The target is a MarR family transcriptional regulator, with the sequence: MTNERLRLFQAVRLKGRAKADDLAAAAGLSGDAAAPILRDLQAAGHIEEARERLKLTPVGRIALEAELAEERDTVDRAALVAAYHEFDDHNNVLKALMTRWQLKDESTPNDHTDATYDGAVIDDLGVLDVAFAPLLQRFVDLAPRLGHYPAKFARALQLIREGDHSWFARPLADSYHTVWFELHEELIGLAGLTRADEAAAGRAL

The starting binder is a nanobody (VHH), numbered sequentially along its chain: QLQLVESGGGLVQAGGSMRLSCAASRNIMDYTIGWHRQAPGKQRELVAKILLSATTYADSVKGRFTISRDNTKNTVYLQMNSLKVEDTAVYYCAASKENKMPEYWGQGTQVTVSS

Here is the predicted structure of the unmutated complex.
Amino acid sequence: MTNERLRLFQAVRLKGRAKADDLAAAAGLSGDAAAPILRDLQAAGHIEEARERLKLTPVGRIALEAELAEERDTVDRAALVAAYHEFDDHNNVLKALMTRWQLKDESTPNDHTDATYDGAVIDDLGVLDVAFAPLLQRFVDLAPRLGHYPAKFARALQLIREGDHSWFARPLADSYHTVWFELHEELIGLAGLTRADEAAAGRAL
Amino acid sequence: QLQLVESGGGLVQAGGSMRLSCAASRNIMDYTIGWHRQAPGKQRELVAKILLSATTYADSVKGRFTISRDNTKNTVYLQMNSLKVEDTAVYYCAASKENKMPEYWGQGTQVTVSS
């Protein structure tokens, strides 16, 4: 199997139900590169189409979990866990940024009409992105399948800076926050942890 | 680990100004840096804190004190204006992870405001 195939297979899980073009983009692939891989996943009975959207079958979910377990066995677990503990510090800063993006104070929703306020939050996201980049590269070195994540963060930040501020946290798109959340899920899985365990320890809410 | 060193304290007359500095031994981007103070016989209290560009102030100092940071120097400042005798205290710099108690403290610097 290839990194591209496992990226696409996992993208179906992470998105839940998505069009082929959206899955290709999520995996950092062209539509032409993704099409044969998605066809093979369908032929194997791992994904199915309904209303032009693809989702995992029950058999596909089991197969994906087995492939992810095989990947986990190839990763230096001690190095990954150490890097994941460093990630927790950056994740706390991102959560604080998300709160400032959504709320201007303890209870006032941010309606995004204050360009100075939003600009300060966007500038701080840029500072976090720069500080996070070396750790992100360490994750990619440890698990090469994650190699499409640096470009996804860069693209989201580019769109924010070009004036489309919805790419900060827009759900159902590869906004900066969505990409971060998905990376966090990837790291939890690679470390052999669960979201429930991380929530109990205060690292994932 | 992370070392914090305060400087800039001393004696100042009421109505005067003073700037405190907190120098960190390494990058502090992931830390909330706070200034706390403790007057004789009183509990240590938060005065101001900063995370990236976001600042928070105790009500007693709003409009008079300004916290800021210079990331190129790993340094956080507390500009204190319109000082009052009740601002007399030992001022401590502290570093904490978001929403947690401080992990690292400086040695403190005395600020004395005379009438």
């Amino acid at each position: 199997m290839t990194n591209e195939r496992l990226r696409l297979f996992q993208a179906v899980r992470l998105k839940g139900r998505a069009k082929a073009d959206d899955l290709a983009a999520a995996a950092g692939l062209s539509g032409d590169a993704a099409a044969p891989i998605l066809r093979d996943l369908q032929a194997a009975g791992h994904i199915e189409e309904a209303r032009e959207r693809l989702k995992l079958t029950p058999v596909g979910r089991i197969a994906l979990e087995a492939e992810l377990a095989e990947e986990r066995d190839t990763v230096d677990r001690a190095a990954l866990v150490a890097a994941y503990h460093e990630f927790d510090d950056h994740n706390n800063v991102l959560k604080a940024l998300m709160t400032r993006w959504q709320l201007k104070d303890e209870s006032t929703p941010n309606d995004h009409t204050d360009a100075t306020y939003d600009g300060a939050v966007i500038d701080d996201l840029g500072v976090l992105d720069v500080a996070f980049a070396p750790l992100l590269q360490r994750f990619v070195d440890l698990a090469p399948r994650l190699g499409h994540y640096p470009a996804k963060f860069a693209r989201a930040l580019q769109l924010i800076r070009e004036g489309d501020h919805s790419w900060f946290a827009r759900p159902l798109a590869d906004s900066y926050h969505t990409v971060w959340f998905e990376l966090h899920e990837e790291l939890i899985g690679l470390a052999g942890l669960t979201r429930a365990d991380e929530a109990a320890a205060g690292r994932a809410l | 680990q992370l070392q914090l060193v305060e400087s800039g304290g001393g004696l100042v007359q009421a109505g005067g100004s003073m700037r405190l500095s907190c120098a960190a031994s390494r990058n502090i981007m992931d830390y909330t840096i706070g200034w706390h103070r403790q007057a004789p016989g009183k509990q240590r209290e938060l005065v101001a804190k900063i995370l990236l560009s976001a600042t928070t102030y105790a009500d007693s100092v709003k409009g008079r004190f300004t916290i800021s940071r210079d990331n190129t120097k790993n340094t956080v400042y507390l500009q204190m204006n319109s000082l009052k005798v009740e601002d007399t205290a030992v001022y401590y710099c502290a570093a904490s992870k978001e929403n947690k108690m401080p992990e690292y403290w400086g040695q403190g610097t005395q600020v004395t405001v005379s009438s």

The site is a helical surface on which the target's nonpolar V93, A96, L97, V127, L128 and A131 lie among its polar D89, H90, N92, R100 and D124. The binder meets it with M29 and D30 of the CDR1 loop, L52, S53 and A54 of CDR2, and K97 and E98 of CDR3. All structures and outcomes here are computed predictions, plausible but unconfirmed by experiment. Each trial is compared with the reference, the best design up to that point.

Frankly, the S53Y mutant looks like a step backward in predicted binding. In the reference, this CDR2 serine hydrogen-bonds to target R100 and D124, and also makes a backbone hydrogen bond to D124. The tyrosine variant cannot be placed reliably on the target. Tyrosine keeps a hydroxyl, but probably holds it too far out to serve the same partners.

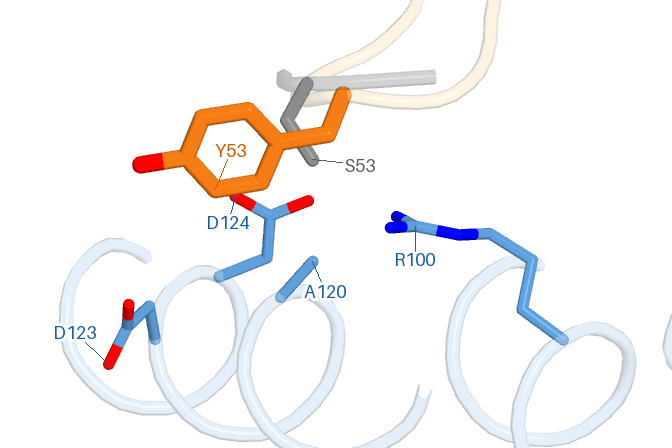
S53Y is laid onto the reference pose beside target R100, A120, D123 and D124, with the old side chain gray, the new one orange and the target's residues blue. In every panel, a dashed line is a polar contact in that particular model; only those that persist from model to model count as bonds in the text.

The thing to know about L51F is that it is predicted to weaken the interaction. Binder L51, in CDR2, only grazes target A96 and R100, and with phenylalanine there the binding geometry becomes uncertain. Such light contacts do not explain the loss.

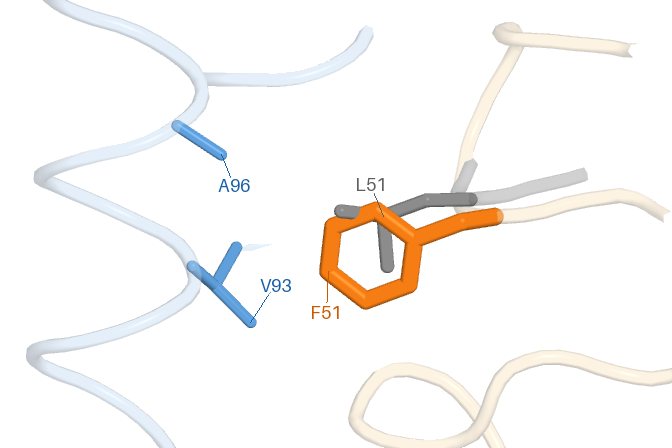
L51F is shown with target V93 and A96.

The expected effect of L52D on affinity is detrimental. Binder L52 rests against target V93, L97, D124 and V127, a largely hydrophobic patch. The variant has no dependable pose, plausibly because a carboxylate would have to shed water here and sit near the like charge of target D124.

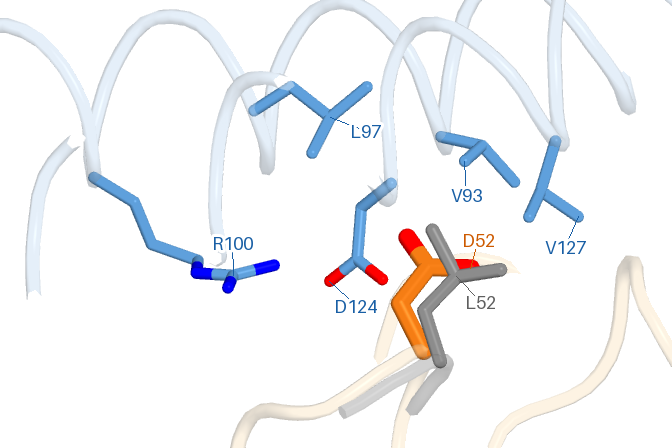
L52D is overlaid on the reference pose among target V93, L97, R100, D124 and V127.

The K97Y mutant looks like a setback in the model. The CDR3 lysine lies against target D89 and forms a salt bridge with it. Tyrosine cannot supply that positive charge, which may be why no convincing complex emerges.

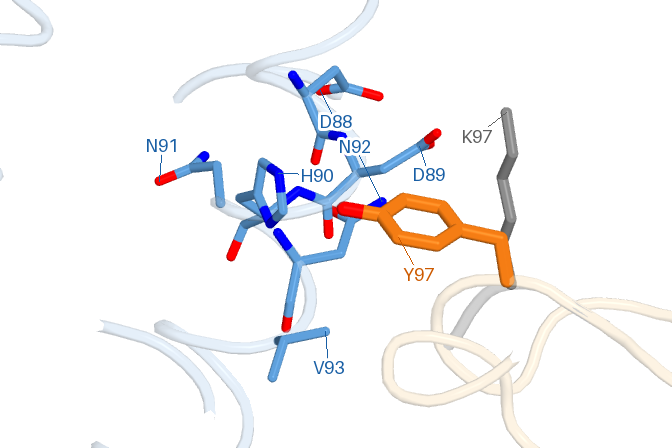
K97Y is placed on the reference pose near target D89, H90, N92 and V93.

The point about L52N is that it weakens the modelled interaction. Where leucine covers the target's hydrophobic patch, asparagine leaves the binder without a well-defined placement. Since the amide is neutral, polarity even without charge appears to be costly here.

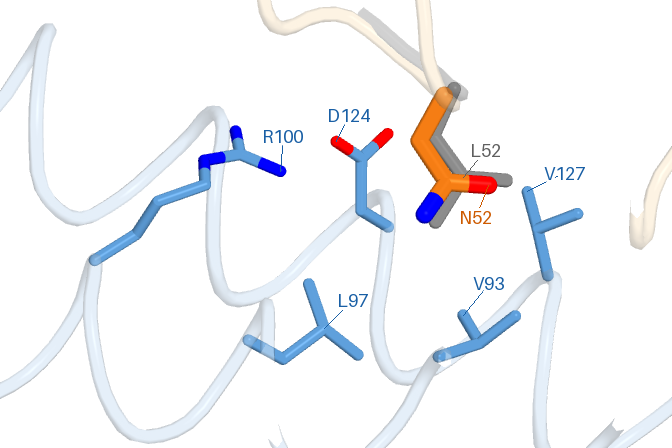
L52N is superimposed on the reference pose with target V93, L97, R100, D124 and V127.

For L52I, the predicted effect on affinity is unfavorable. Isoleucine matches leucine in size and is also hydrophobic, yet it yields no trustworthy pose. It branches closer to the backbone, so the fit against target V93, L97 and V127 may depend on shape. The starting design remains the reference.

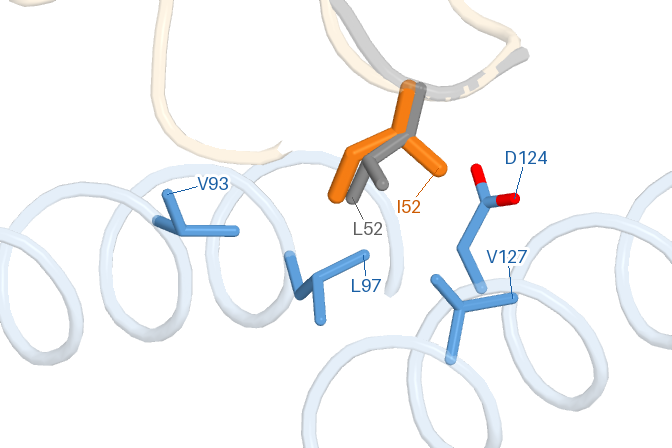
L52I is laid onto the reference pose against target V93, L97, D124 and V127.

The D30L mutant looks like a large improvement in predicted binding. The CDR1 aspartate touches target D89, H90 and V93 and hydrogen-bonds to H90, but it also brings its negative charge close to that of D89. Leucine gives up the hydrogen bond and the D89 contact while still resting on H90 and V93. Relief of repulsion, together with a better match to the valine, probably outweighs the lost bond.

Other contacts shift as well: binder M29 trades target L128 for V127, and binder E98 picks up target N92. D30L is carried forward in the new reference.

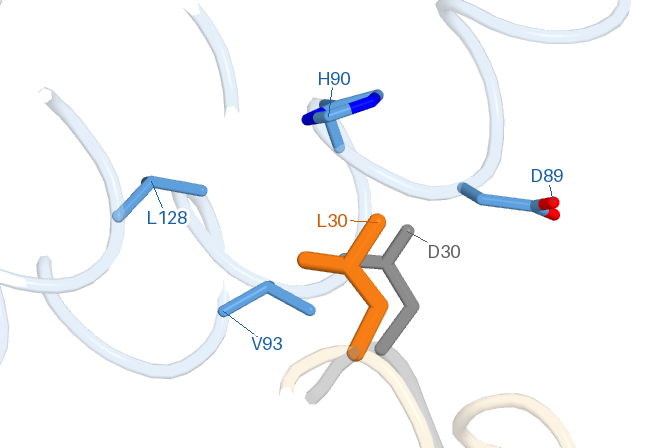
D30L is shown with target D89, H90, V93 and L128.

What matters about L52W is that it is expected to weaken the interaction greatly. In the current reference, the leucine lies against target D124 and V127, whereas the tryptophan variant finds no reliable arrangement. Its double ring is probably too bulky for the space.

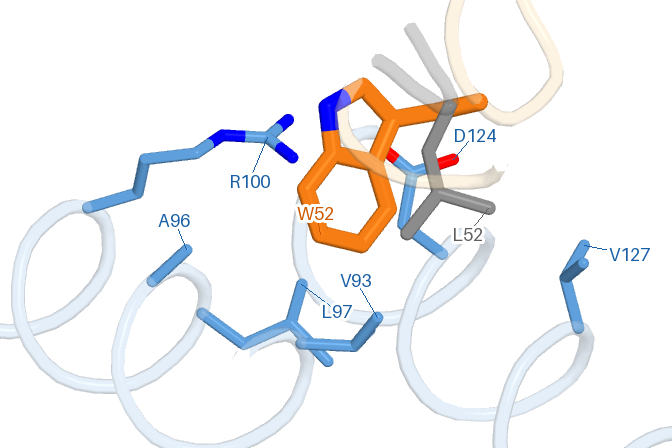
L52W appears among target V93, A96, L97, R100, D124 and V127.

No real effect on affinity is expected from M101E. Neither methionine nor glutamate at this CDR3 position keeps a lasting contact with the target, which is consistent with the new charge making little difference. The change is not kept.

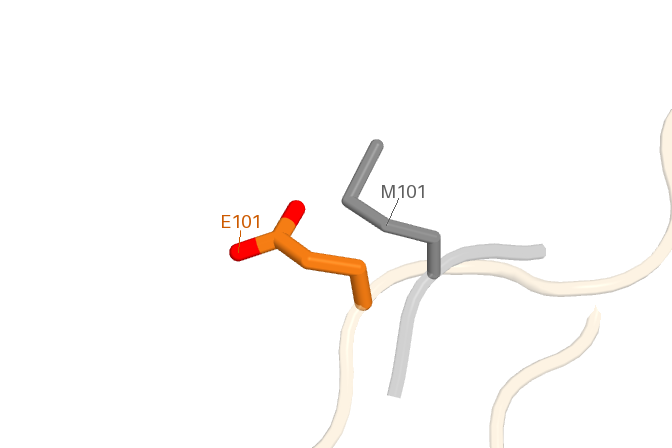
M101E is shown with no target residue near enough to be drawn.

The E98V mutant looks like an improvement in the model. The CDR3 glutamate touches target N92, and valine keeps that contact while adding target V93. The gain plausibly comes from pairing compact nonpolar side chains, though removing a negative charge may also help. E98V joins D30L in the reference.

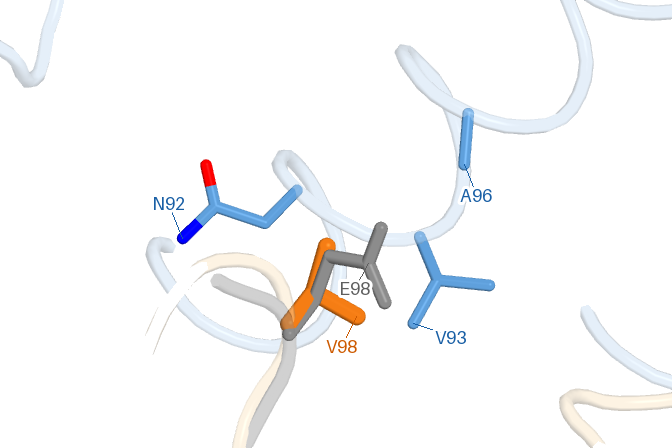
E98V is shown beside target N92, V93 and A96.

The thing to note about L52F is that it weakens predicted binding. Leucine here contacts target L97, D124 and V127. Phenylalanine keeps D124 and V127 and reaches V93 and L128, but loses L97. The ring can be accommodated, then, but seems to fit less well: touching more of a surface need not mean matching it better.

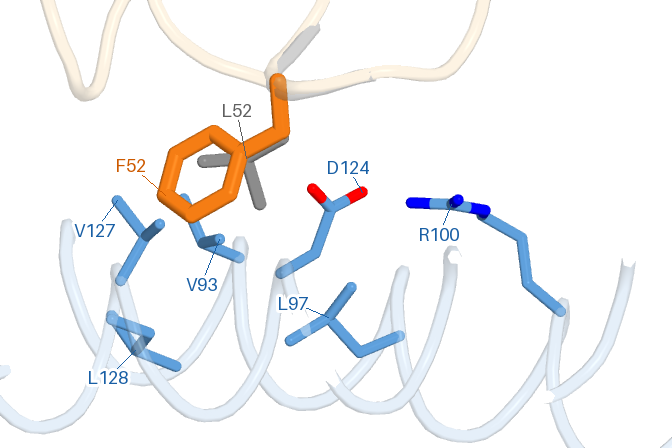
L52F appears with target V93, L97, R100, D124, V127 and L128.

The computed effect of M29V on affinity is beneficial. Both side chains at this CDR1 position lie against target V127 and A131, so the contacts alone do not explain the gain. One possibility is that valine, with fewer rotatable bonds, loses less freedom on binding. M29V is added to the reference.

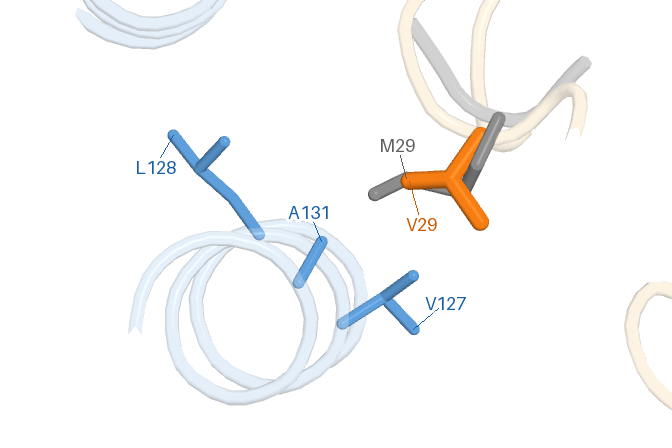
M29V is shown against target V127, L128 and A131.

The V98F mutant looks like a step backward in modelled affinity. Phenylalanine stays in touch with target N92 but exchanges V93 for A96. Glutamate also lacks the V93 contact, which supports the inference that this contact underlies valine's advantage. Valine is retained.

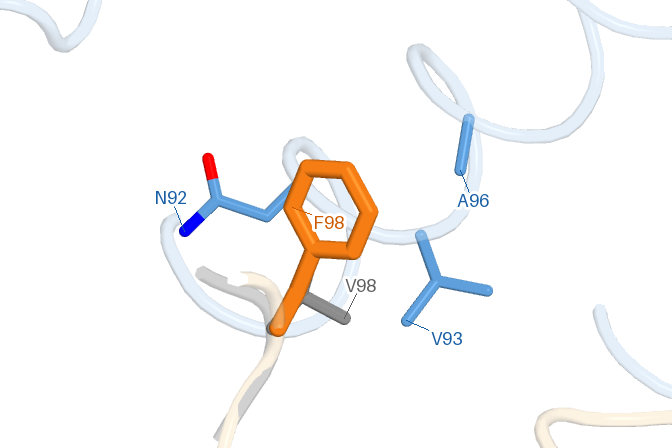
V98F is shown beside target N92, V93 and A96.

The point about L52N, now tried in the current reference, is that it is again predicted to weaken the interaction. This time the contacts can be compared: asparagine keeps target D124 but loses leucine's contacts with V93, L97 and V127. The lost partners are all nonpolar, suggesting that hydrophobic packing is leucine's main contribution.

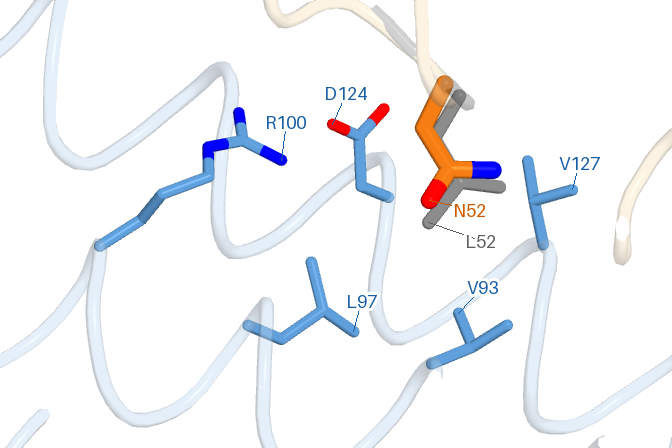
L52N appears among target V93, L97, R100, D124 and V127.

The expected effect of L52K on affinity is strongly detrimental. Leucine's fit against target V93, L97, D124 and V127 gives way to an uncertain pose. Lysine could in principle pair with D124, but the cost of burying its charge among the nonpolar neighbors probably dominates. Leucine stays.

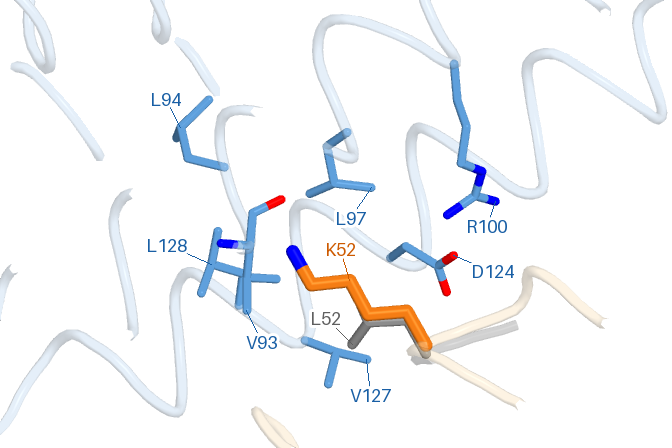
L52K is overlaid on the reference pose near target V93, L97, R100, D124 and V127.

The best design overall is M29V+D30L+E98V, which has a confidently modelled interface and is predicted to bind far better than the start. Its sequence is: QLQLVESGGGLVQAGGSMRLSCAASRNIVLYTIGWHRQAPGKQRELVAKILLSATTYADSVKGRFTISRDNTKNTVYLQMNSLKVEDTAVYYCAASKVNKMPEYWGQGTQVTVSS

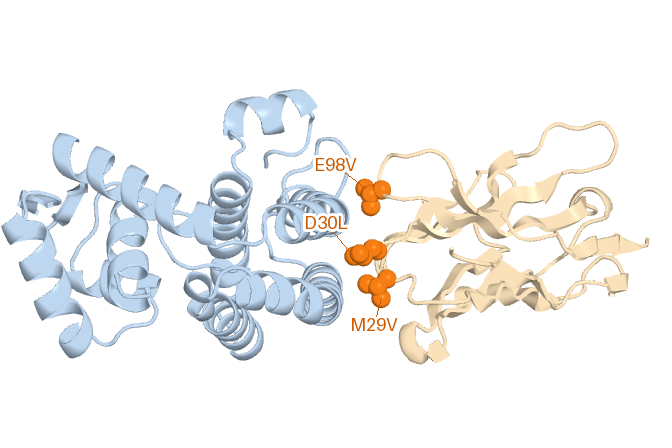
The whole final complex is shown with the target pale blue, the binder pale orange and the side chains of M29V+D30L+E98V as orange spheres.

Against this target, the predictions favor aliphatic side chains of modest size at binder positions 29, 30, 52 and 98. Valine at 29 suits target V127 and A131, leucine at 30 suits target H90 and V93, and valine at 98 suits target N92 and V93. At 52, leucine on target V93, L97, D124 and V127 outperforms every replacement tried, even isoleucine. Alongside this packing, the predictions favor a small hydrogen-bonding serine at 53 for target R100 and D124, and a positive lysine at 97 for target D89. Binder A54 also rests on target R100, though no trial tests it.

The predictions argue against a negative charge at binder position 30, close to target D89, and against polar or charged side chains at 52. They also disfavor the aromatic rings tried at 51, 52, 53, 97 and 98, which suggests that this surface rewards a close fit more than added bulk.